User: The target is a zinc finger DksA/TraR C4-type domain-containing protein from Anaerolineae, or possibly one domain of it: MNAQIDLVHMLERLISQQKVLTEQIEMEKKKVMPSPSTNQNQVDLAYDHTYRNRHSSLLENLEGRLKSVNGALKRLEEGTYGLCTNCGKVILPERLEALPDAALCMDCQRKEENEHAF

The starting design is a 92-residue minibinder: PLTPEEMAKAVAKEMKKKSKITAADILKILRKSFTEVKLAPQPLPGQPPIFVAKSGDISLLGRPTGDKGSPFDFAVFSSKEFELLKVEIKFQ

Backbone model:
Amino acid sequence: MNAQIDLVHMLERLISQQKVLTEQIEMEKKKVMPSPSTNQNQVDLAYDHTYRNRHSSLLENLEGRLKSVNGALKRLEEGTYGLCTNCGKVILPERLEALPDAALCMDCQRKEENEHAF
Amino acid sequence: PLTPEEMAKAVAKEMKKKSKITAADILKILRKSFTEVKLAPQPLPGQPPIFVAKSGDISLLGRPTGDKGSPFDFAVFSSKEFELLKVEIKFQ
């Protein structure tokens, strides 16, 4: 059974993801770091360090996801949506339905994951 | 400047004026509202070409349907304002 991609539906999904991610990033950037207090300065400093590390990791994850969504939107505008950005093969429709922002076919995705082994 | 909703309505209004619409008609209509308009071939097998239009941060993707009541299915969006108008369901 040949699957056809509904490009209008995929656009809707990508824009919705973009909106949610942008809002989440703005919320995380606006969170105020706790200020040291006179009575708990050492504990507050340790908490602040842990808090900043968690926020930095979360922001990196959200920004990476937003970049991937924006890349897919650009590929839709350019007429290259559905092609693997590494090898040029057509990405399986079921992969795009599961992951609308997919930039790599499964083979190239596995290669990327093997490079991060260790 | 027009919102993505206003641009979508302008396109839909022009498309409804025609009982038979050609690719040239679509390009002419889109150029009334958008500064960059093209017909882009698609790389996926069996997919027809897609109309692509841009004006600033506003983009349209569309395709002809062959239907008289809904001759052109399209979506208009703004990546900067995160607005999407659903026009693929039918013209209003």

What is the site like?

Reply: It is mostly helical. The target presents nonpolar L7, L11 and I15, polar Q18, and acidic E12 and E77, with loop residues such as I5 and G82 alongside. The binder meets them with its strands and loops. Every structure and binding effect here is computed, and none is measured. Each mutant is compared with the template, meaning the best design so far.

User: Binder F82, on strand 5, rests against target Q18 and T22. What does F82R do?

Reply: Predicted affinity is about the same. Arginine reaches target Q18, K19 and T22, and binder K86 gains contact with target V8. This fairly polar patch seems not to need an aromatic ring.

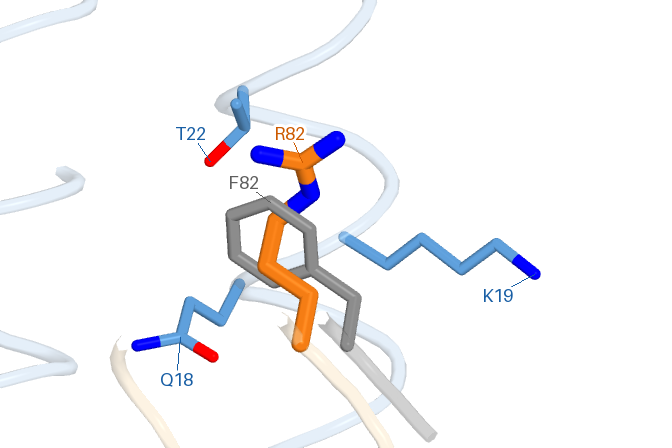
F82R beside target Q18, K19 and T22, with the old side chain gray, the new one orange and target residues blue. Here and below, any dashes link polar atoms that lie close in one sampled model; the text follows the consensus of the predictions, so the two can differ.

User: What about F82R together with K86N? Binder K86 forms a salt bridge with target E12.

Reply: The predicted effect is neutral. The binder shifts, and neither new residue stays in steady contact with the target, which suggests that the salt bridge is dispensable.

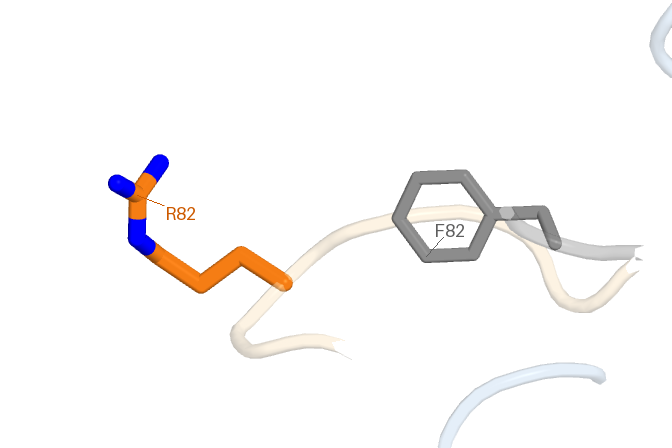
F82R, with the old binder laid onto the new pose and no target residue near enough to draw.

User: Binder F77, on strand 4, lies against target L11, I15 and E77. How does F77D fare?

Reply: It is predicted to weaken binding. The binder can no longer be placed reliably, so its contacts are unknown. A short, charged side chain probably suits neither the nonpolar patch nor the target's acidic E77.

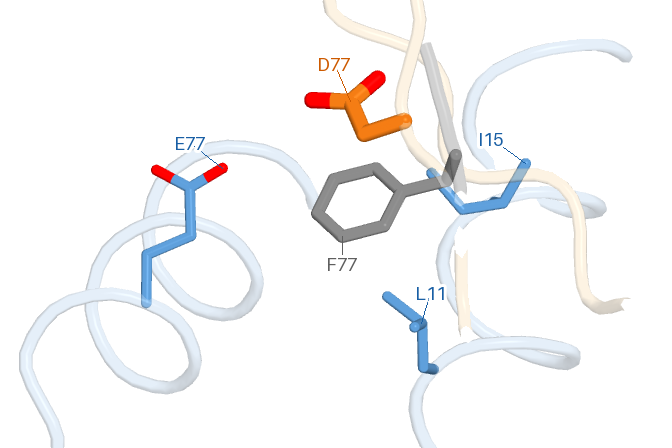
F77D laid onto the earlier design's pose, with target L11, I15 and E77.

User: And F77A, at that same spot?

Reply: Predicted affinity is lower here too, again with an uncertain binding mode. Alanine brings no charge, so the shared problem is likely the loss of the large ring covering target L11 and I15.

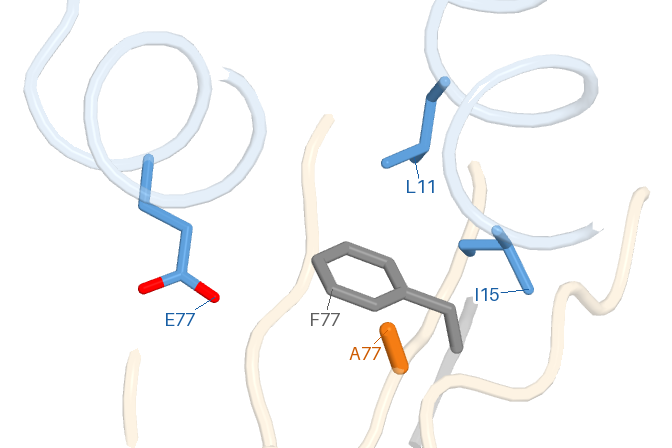
F77A with target L11, I15 and E77.

User: Binder S79 sits in a loop and has no lasting contact with the target. What happens with S79I?

Reply: It is predicted to strengthen binding greatly, and this mutant becomes the template. The binder repositions, with I79 lying against target L73, K74 and E77 and its backbone hydrogen bonding to target Q18. Binder K38 gains a hydrogen bond to the backbone of target E78, binder P43 meets target G82, and binder L44 moves from target G82 to P93. A nonpolar residue may seat this loop better, with effects across the interface.

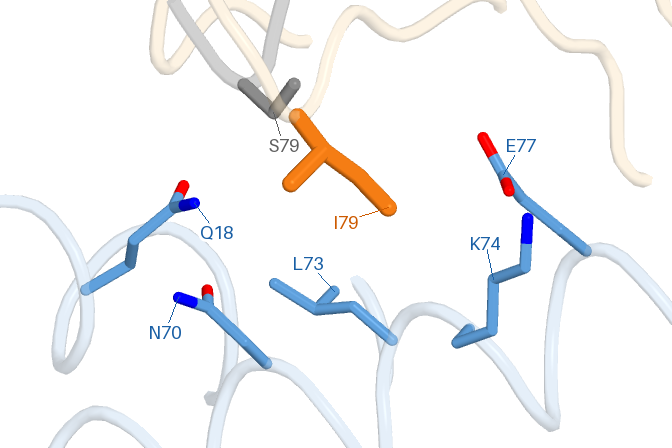
S79I among target Q18, N70, L73, K74 and E77.

User: Binder K54, on strand 2, has a salt bridge to target E77 but sits near the like charge of target K74. What about K54A?

Reply: The predicted effect is strongly negative, and no dependable docking arrangement emerges. Pairing with target E77 apparently matters more than any repulsion from K74.

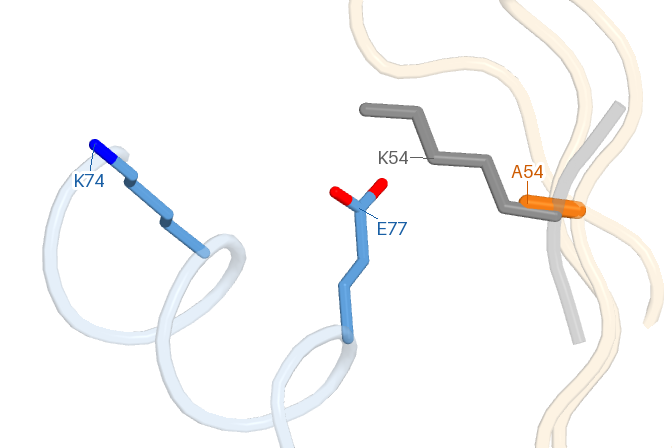
K54A near target K74 and E77.

User: Take V52A with I79V. Binder V52 only grazes target L76, E77 and G79, while binder I79 contacts target Q18, L73, K74 and E77.

Reply: The pair is predicted to destabilize the complex severely, leaving the binder's position unresolved. Both changes trim nonpolar side chains near target E77 and may loosen the fit, but their shares cannot be separated.

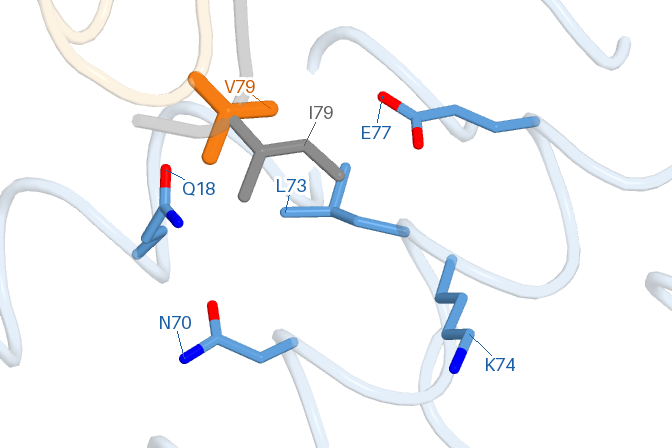
I79V with target Q18, N70, L73, K74 and E77.

User: How about L44F with V52I? Binder L44, in a loop, touches target P93, and V52 has only those glancing contacts.

Reply: Predicted affinity is higher, and both changes enter the template. F44 nestles among target I5, G82, V90 and L96, while I52 makes firmer contact with target E77. The larger nonpolar side chains plausibly fill spare room, though neither can be credited alone.

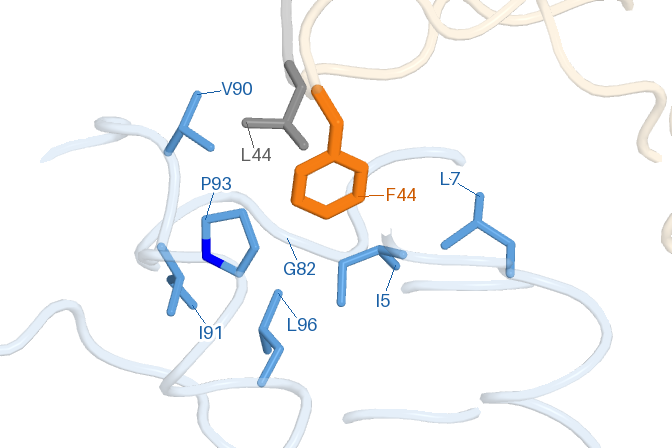
L44F amid target I5, L7, G82, V90, I91, P93 and L96.

User: What do K54Y and I79T do together? Binder K54 pairs with target E77, and binder I79 contacts target Q18, L73 and E77.

Reply: They are predicted to weaken binding sharply. Y54 merely brushes target E77, with no salt bridge. T79 keeps the Q18 hydrogen bond and L73 contact but loses E77, and binder P43 parts from target V90. Given K54A, the missing charge is a likely cause, although threonine may contribute.

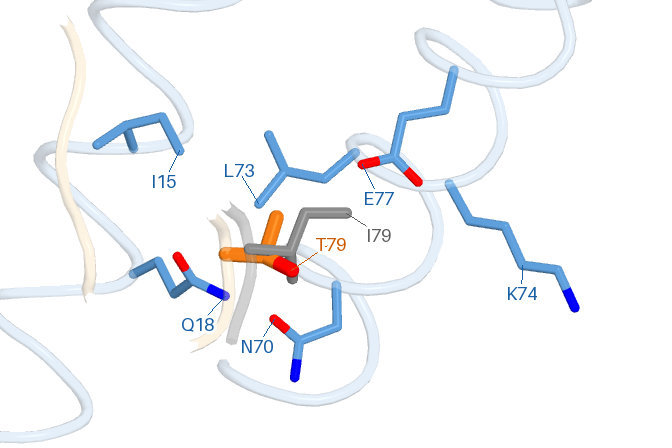
I79T with target I15, Q18, N70, L73, K74 and E77.

User: Binder K38, on strand 1, hydrogen bonds to the backbone of target E78. What is the effect of K38R?

Reply: Predicted affinity hardly moves. Arginine makes the same bond, so either long donor seems to serve.

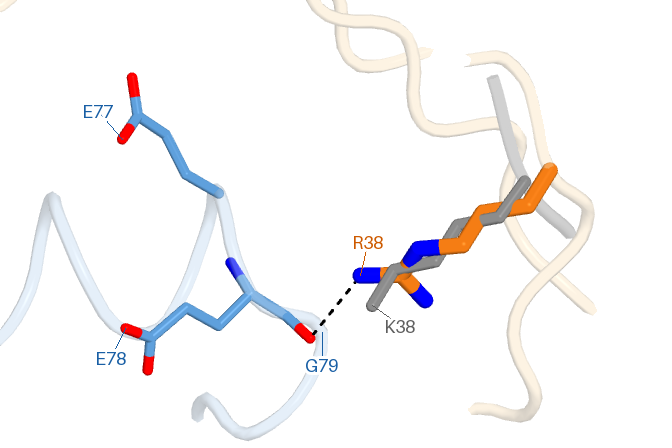
K38R beside target E77, E78 and G79.

User: Consider R63Q with I79P. Binder R63, on strand 3, forms a salt bridge with target D6 and touches V8, while binder I79 still meets target Q18, L73 and E77.

Reply: The predicted effect is neutral, so the template stays. Q63 hydrogen bonds to target D6 and the backbone of L7, and still touches V8. P79 retains only the backbone bond to target Q18, and binder F44 adds target P93. Isoleucine's side-chain contacts may therefore be only part of its value, with loop shape also counting, unless the two changes offset each other.

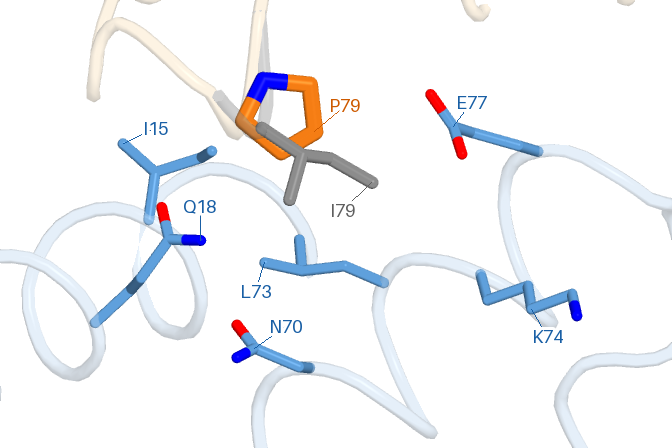
I79P with target I15, Q18, N70, L73, K74 and E77.

User: Binder L84, on strand 5, covers target L11, E12 and I15. How does L84Y compare?

Reply: It leaves predicted affinity essentially unchanged. Tyrosine covers the same residues, while binder K86 loses its salt bridge to target E12. There appears to be room for a ring, but no net benefit.

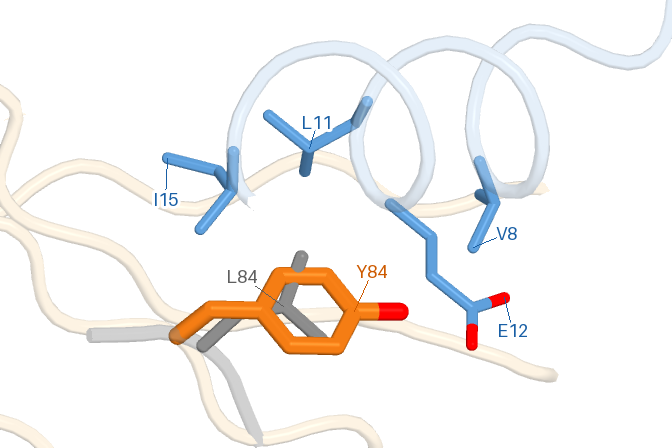
L84Y against target V8, L11, E12 and I15.

User: In the current template, binder F82 touches target Q18, K19 and T22. What about F82I?

Reply: This change is predicted to stabilize the complex, and it joins the template. Isoleucine touches the same residues, so the contacts do not explain the gain. Its branched shape generally favors strands, which might help.

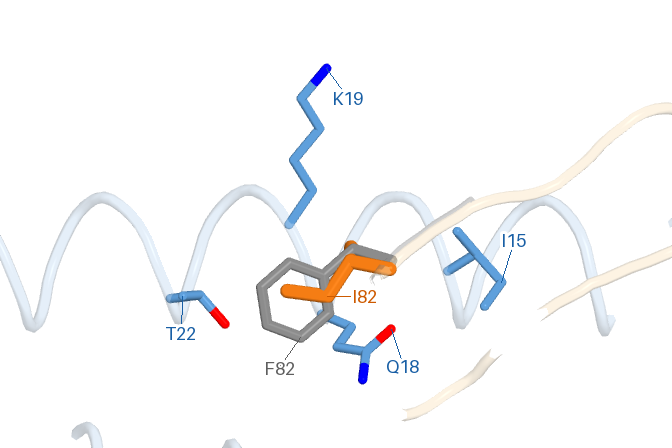
F82I with target I15, Q18, K19 and T22.

User: What about R63Y with L84I? Binder R63 contacts target D6 and V8, and binder L84 contacts target L11, E12 and I15.

Reply: There is no appreciable predicted effect. Y63 hydrogen bonds to target D6 and the backbone of V8, and leans on L7 and V8. I84 keeps leucine's partners, while binder F77 loses target I15. Hydrogen bonds may be standing in for the salt bridge.

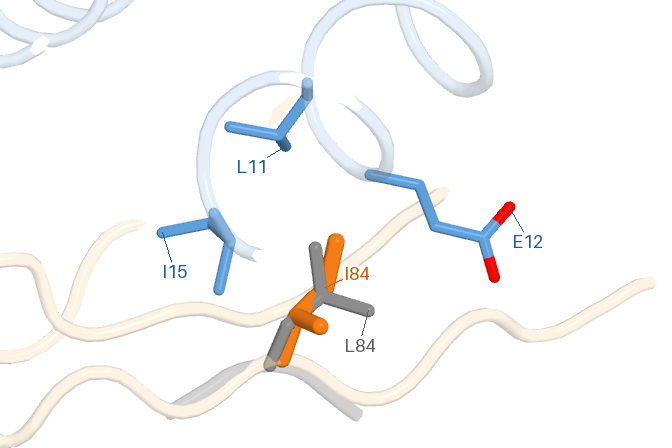
L84I with target L11, E12 and I15.

User: And L84I alone, over that same patch?

Reply: Predicted affinity again matches the template's. Isoleucine still covers target L11, E12 and I15, suggesting that nonpolar bulk matters more here than exact shape.

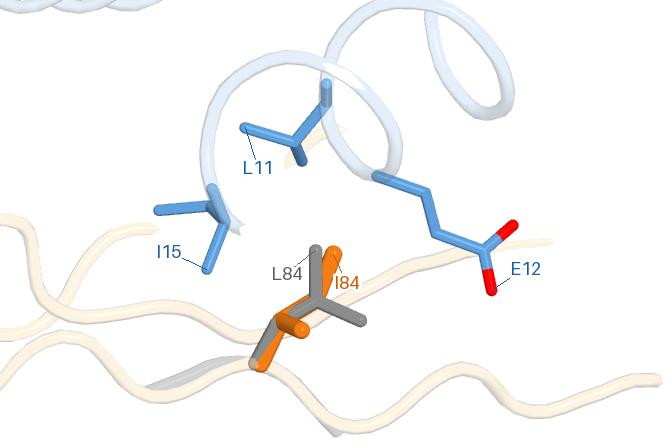
L84I as a single change, beside target L11, E12 and I15.

User: Binder Q42, in a loop, lies against target L7. What if Q42K is combined with L84E on the L11, E12 and I15 patch?

Reply: Predicted affinity is much lower, and the binder has no well-defined placement. Glutamate would bring a negative charge to a nonpolar surface beside target E12, a plausible cause. The lysine near target L7 could also be responsible.

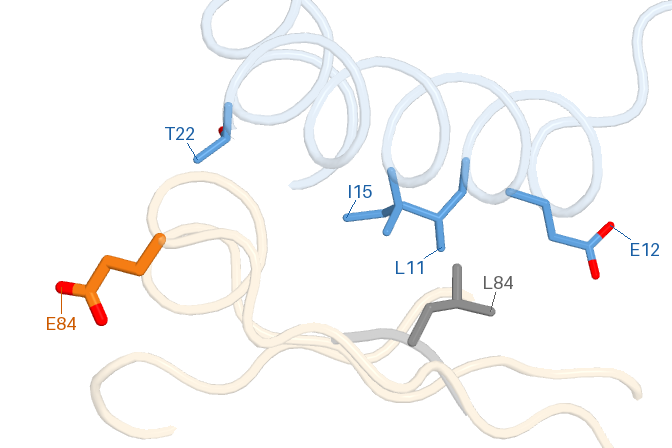
L84E laid onto the earlier design's pose, with target L11, E12, I15 and T22.

User: How do K38P and I52Q fare? Binder K38 bonds to the backbone of target E78, and binder I52 rests on target E77.

Reply: Together they are predicted to destabilize the complex markedly. P38 loses steady contact, Q52 trades nonpolar contact for a hydrogen bond to the backbone of target E77, and binder P43 leaves target G82 and V90. Proline cannot donate lysine's hydrogen bond and may distort the strand, but either change could account for the loss.

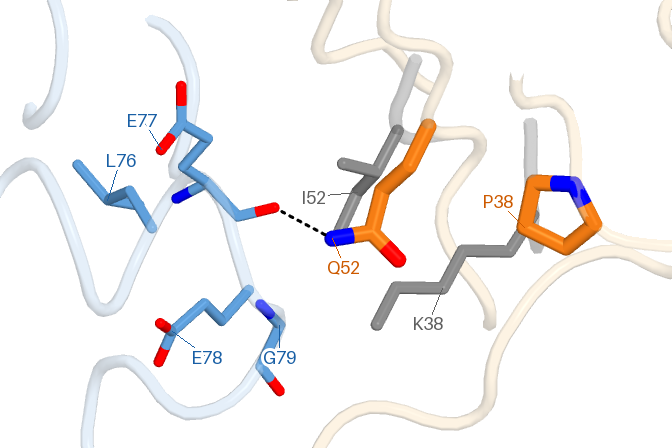
I52Q and K38P near target L76, E77, E78 and G79.

User: What does K38R do to that E78 backbone contact now that the template carries I82?

Reply: As before, the predicted effect is neutral. Arginine preserves the bond to target E78, consistent with the two basic residues being interchangeable here.

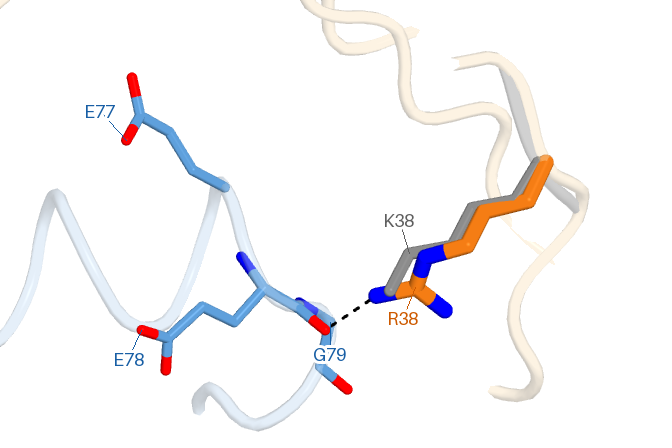
K38R with target E77, E78 and G79.

User: What about R63F with A75G? Binder R63 pairs with target D6 and touches V8, and binder A75, on strand 4, is in faint contact with target V8 and L11.

Reply: The pair is predicted to weaken binding substantially. F63 keeps only target V8, and G75 just skims that residue. Unlike glutamine and tyrosine, phenylalanine cannot hydrogen bond to target D6, which may matter. Glycine may also loosen the strand, so the cause stays open.

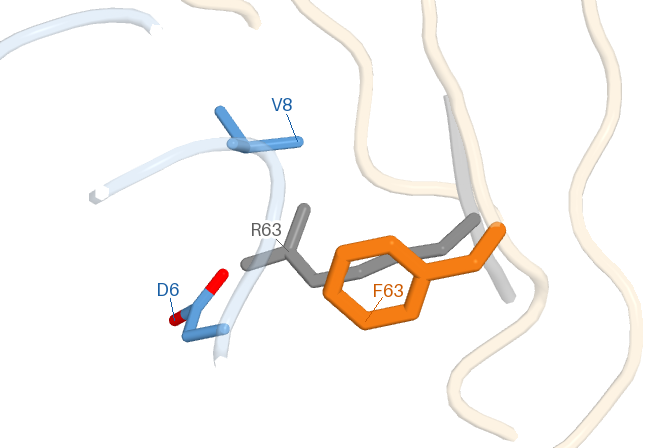
R63F beside target D6 and V8.

User: Which design comes out best overall?

Reply: The one carrying L44F, V52I, S79I and F82I. Its predicted affinity is far higher than the starting design's, and its interface is modelled with confidence. Its sequence is: PLTPEEMAKAVAKEMKKKSKITAADILKILRKSFTEVKLAPQPFPGQPPIFIAKSGDISLLGRPTGDKGSPFDFAVFSIKEIELLKVEIKFQ

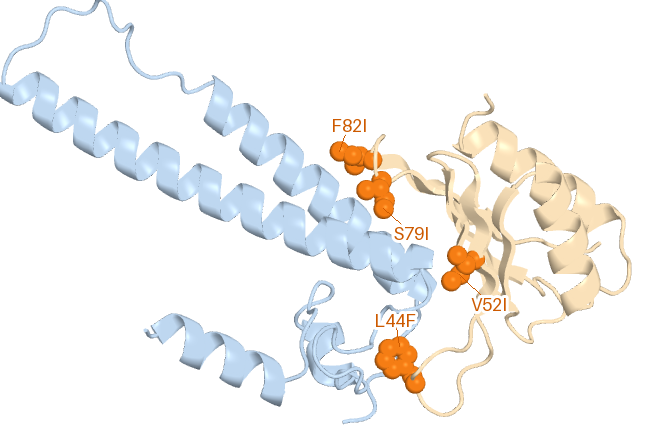
The whole final complex, with the target pale blue, the binder pale orange and side chains that differ from the start shown as orange spheres.

User: So what does this target want from a binder?

Reply: The predictions favor nonpolar cover for target L11 and I15, from a large residue like phenylalanine at binder 77 and leucine, isoleucine or tyrosine at 84. Around target E77, they favor lysine at binder 54 for the salt bridge, and isoleucine at 79, whose backbone also reaches target Q18. Proline at 79 is tolerated alongside R63Q. Binder F44, among the target's I5, G82, V90 and L96, and binder I52, against target E77, are favored as a pair. Isoleucine is preferred at binder 82, facing target Q18, K19 and T22.

Polar contacts elsewhere look more flexible. Lysine or arginine at binder 38 can reach the backbone of target E78, and arginine, glutamine or tyrosine at binder 63 can bond to target D6. The salt bridge from binder K86 seems optional.

The clearest things to avoid are a small or acidic residue at binder 77 and loss of the lysine at 54. On evidence from paired changes only, the predictions also argue against shrinking 52 and 79 together, charges at 42 and 84, proline at 38 with glutamine at 52, and phenylalanine at 63 with glycine at 75.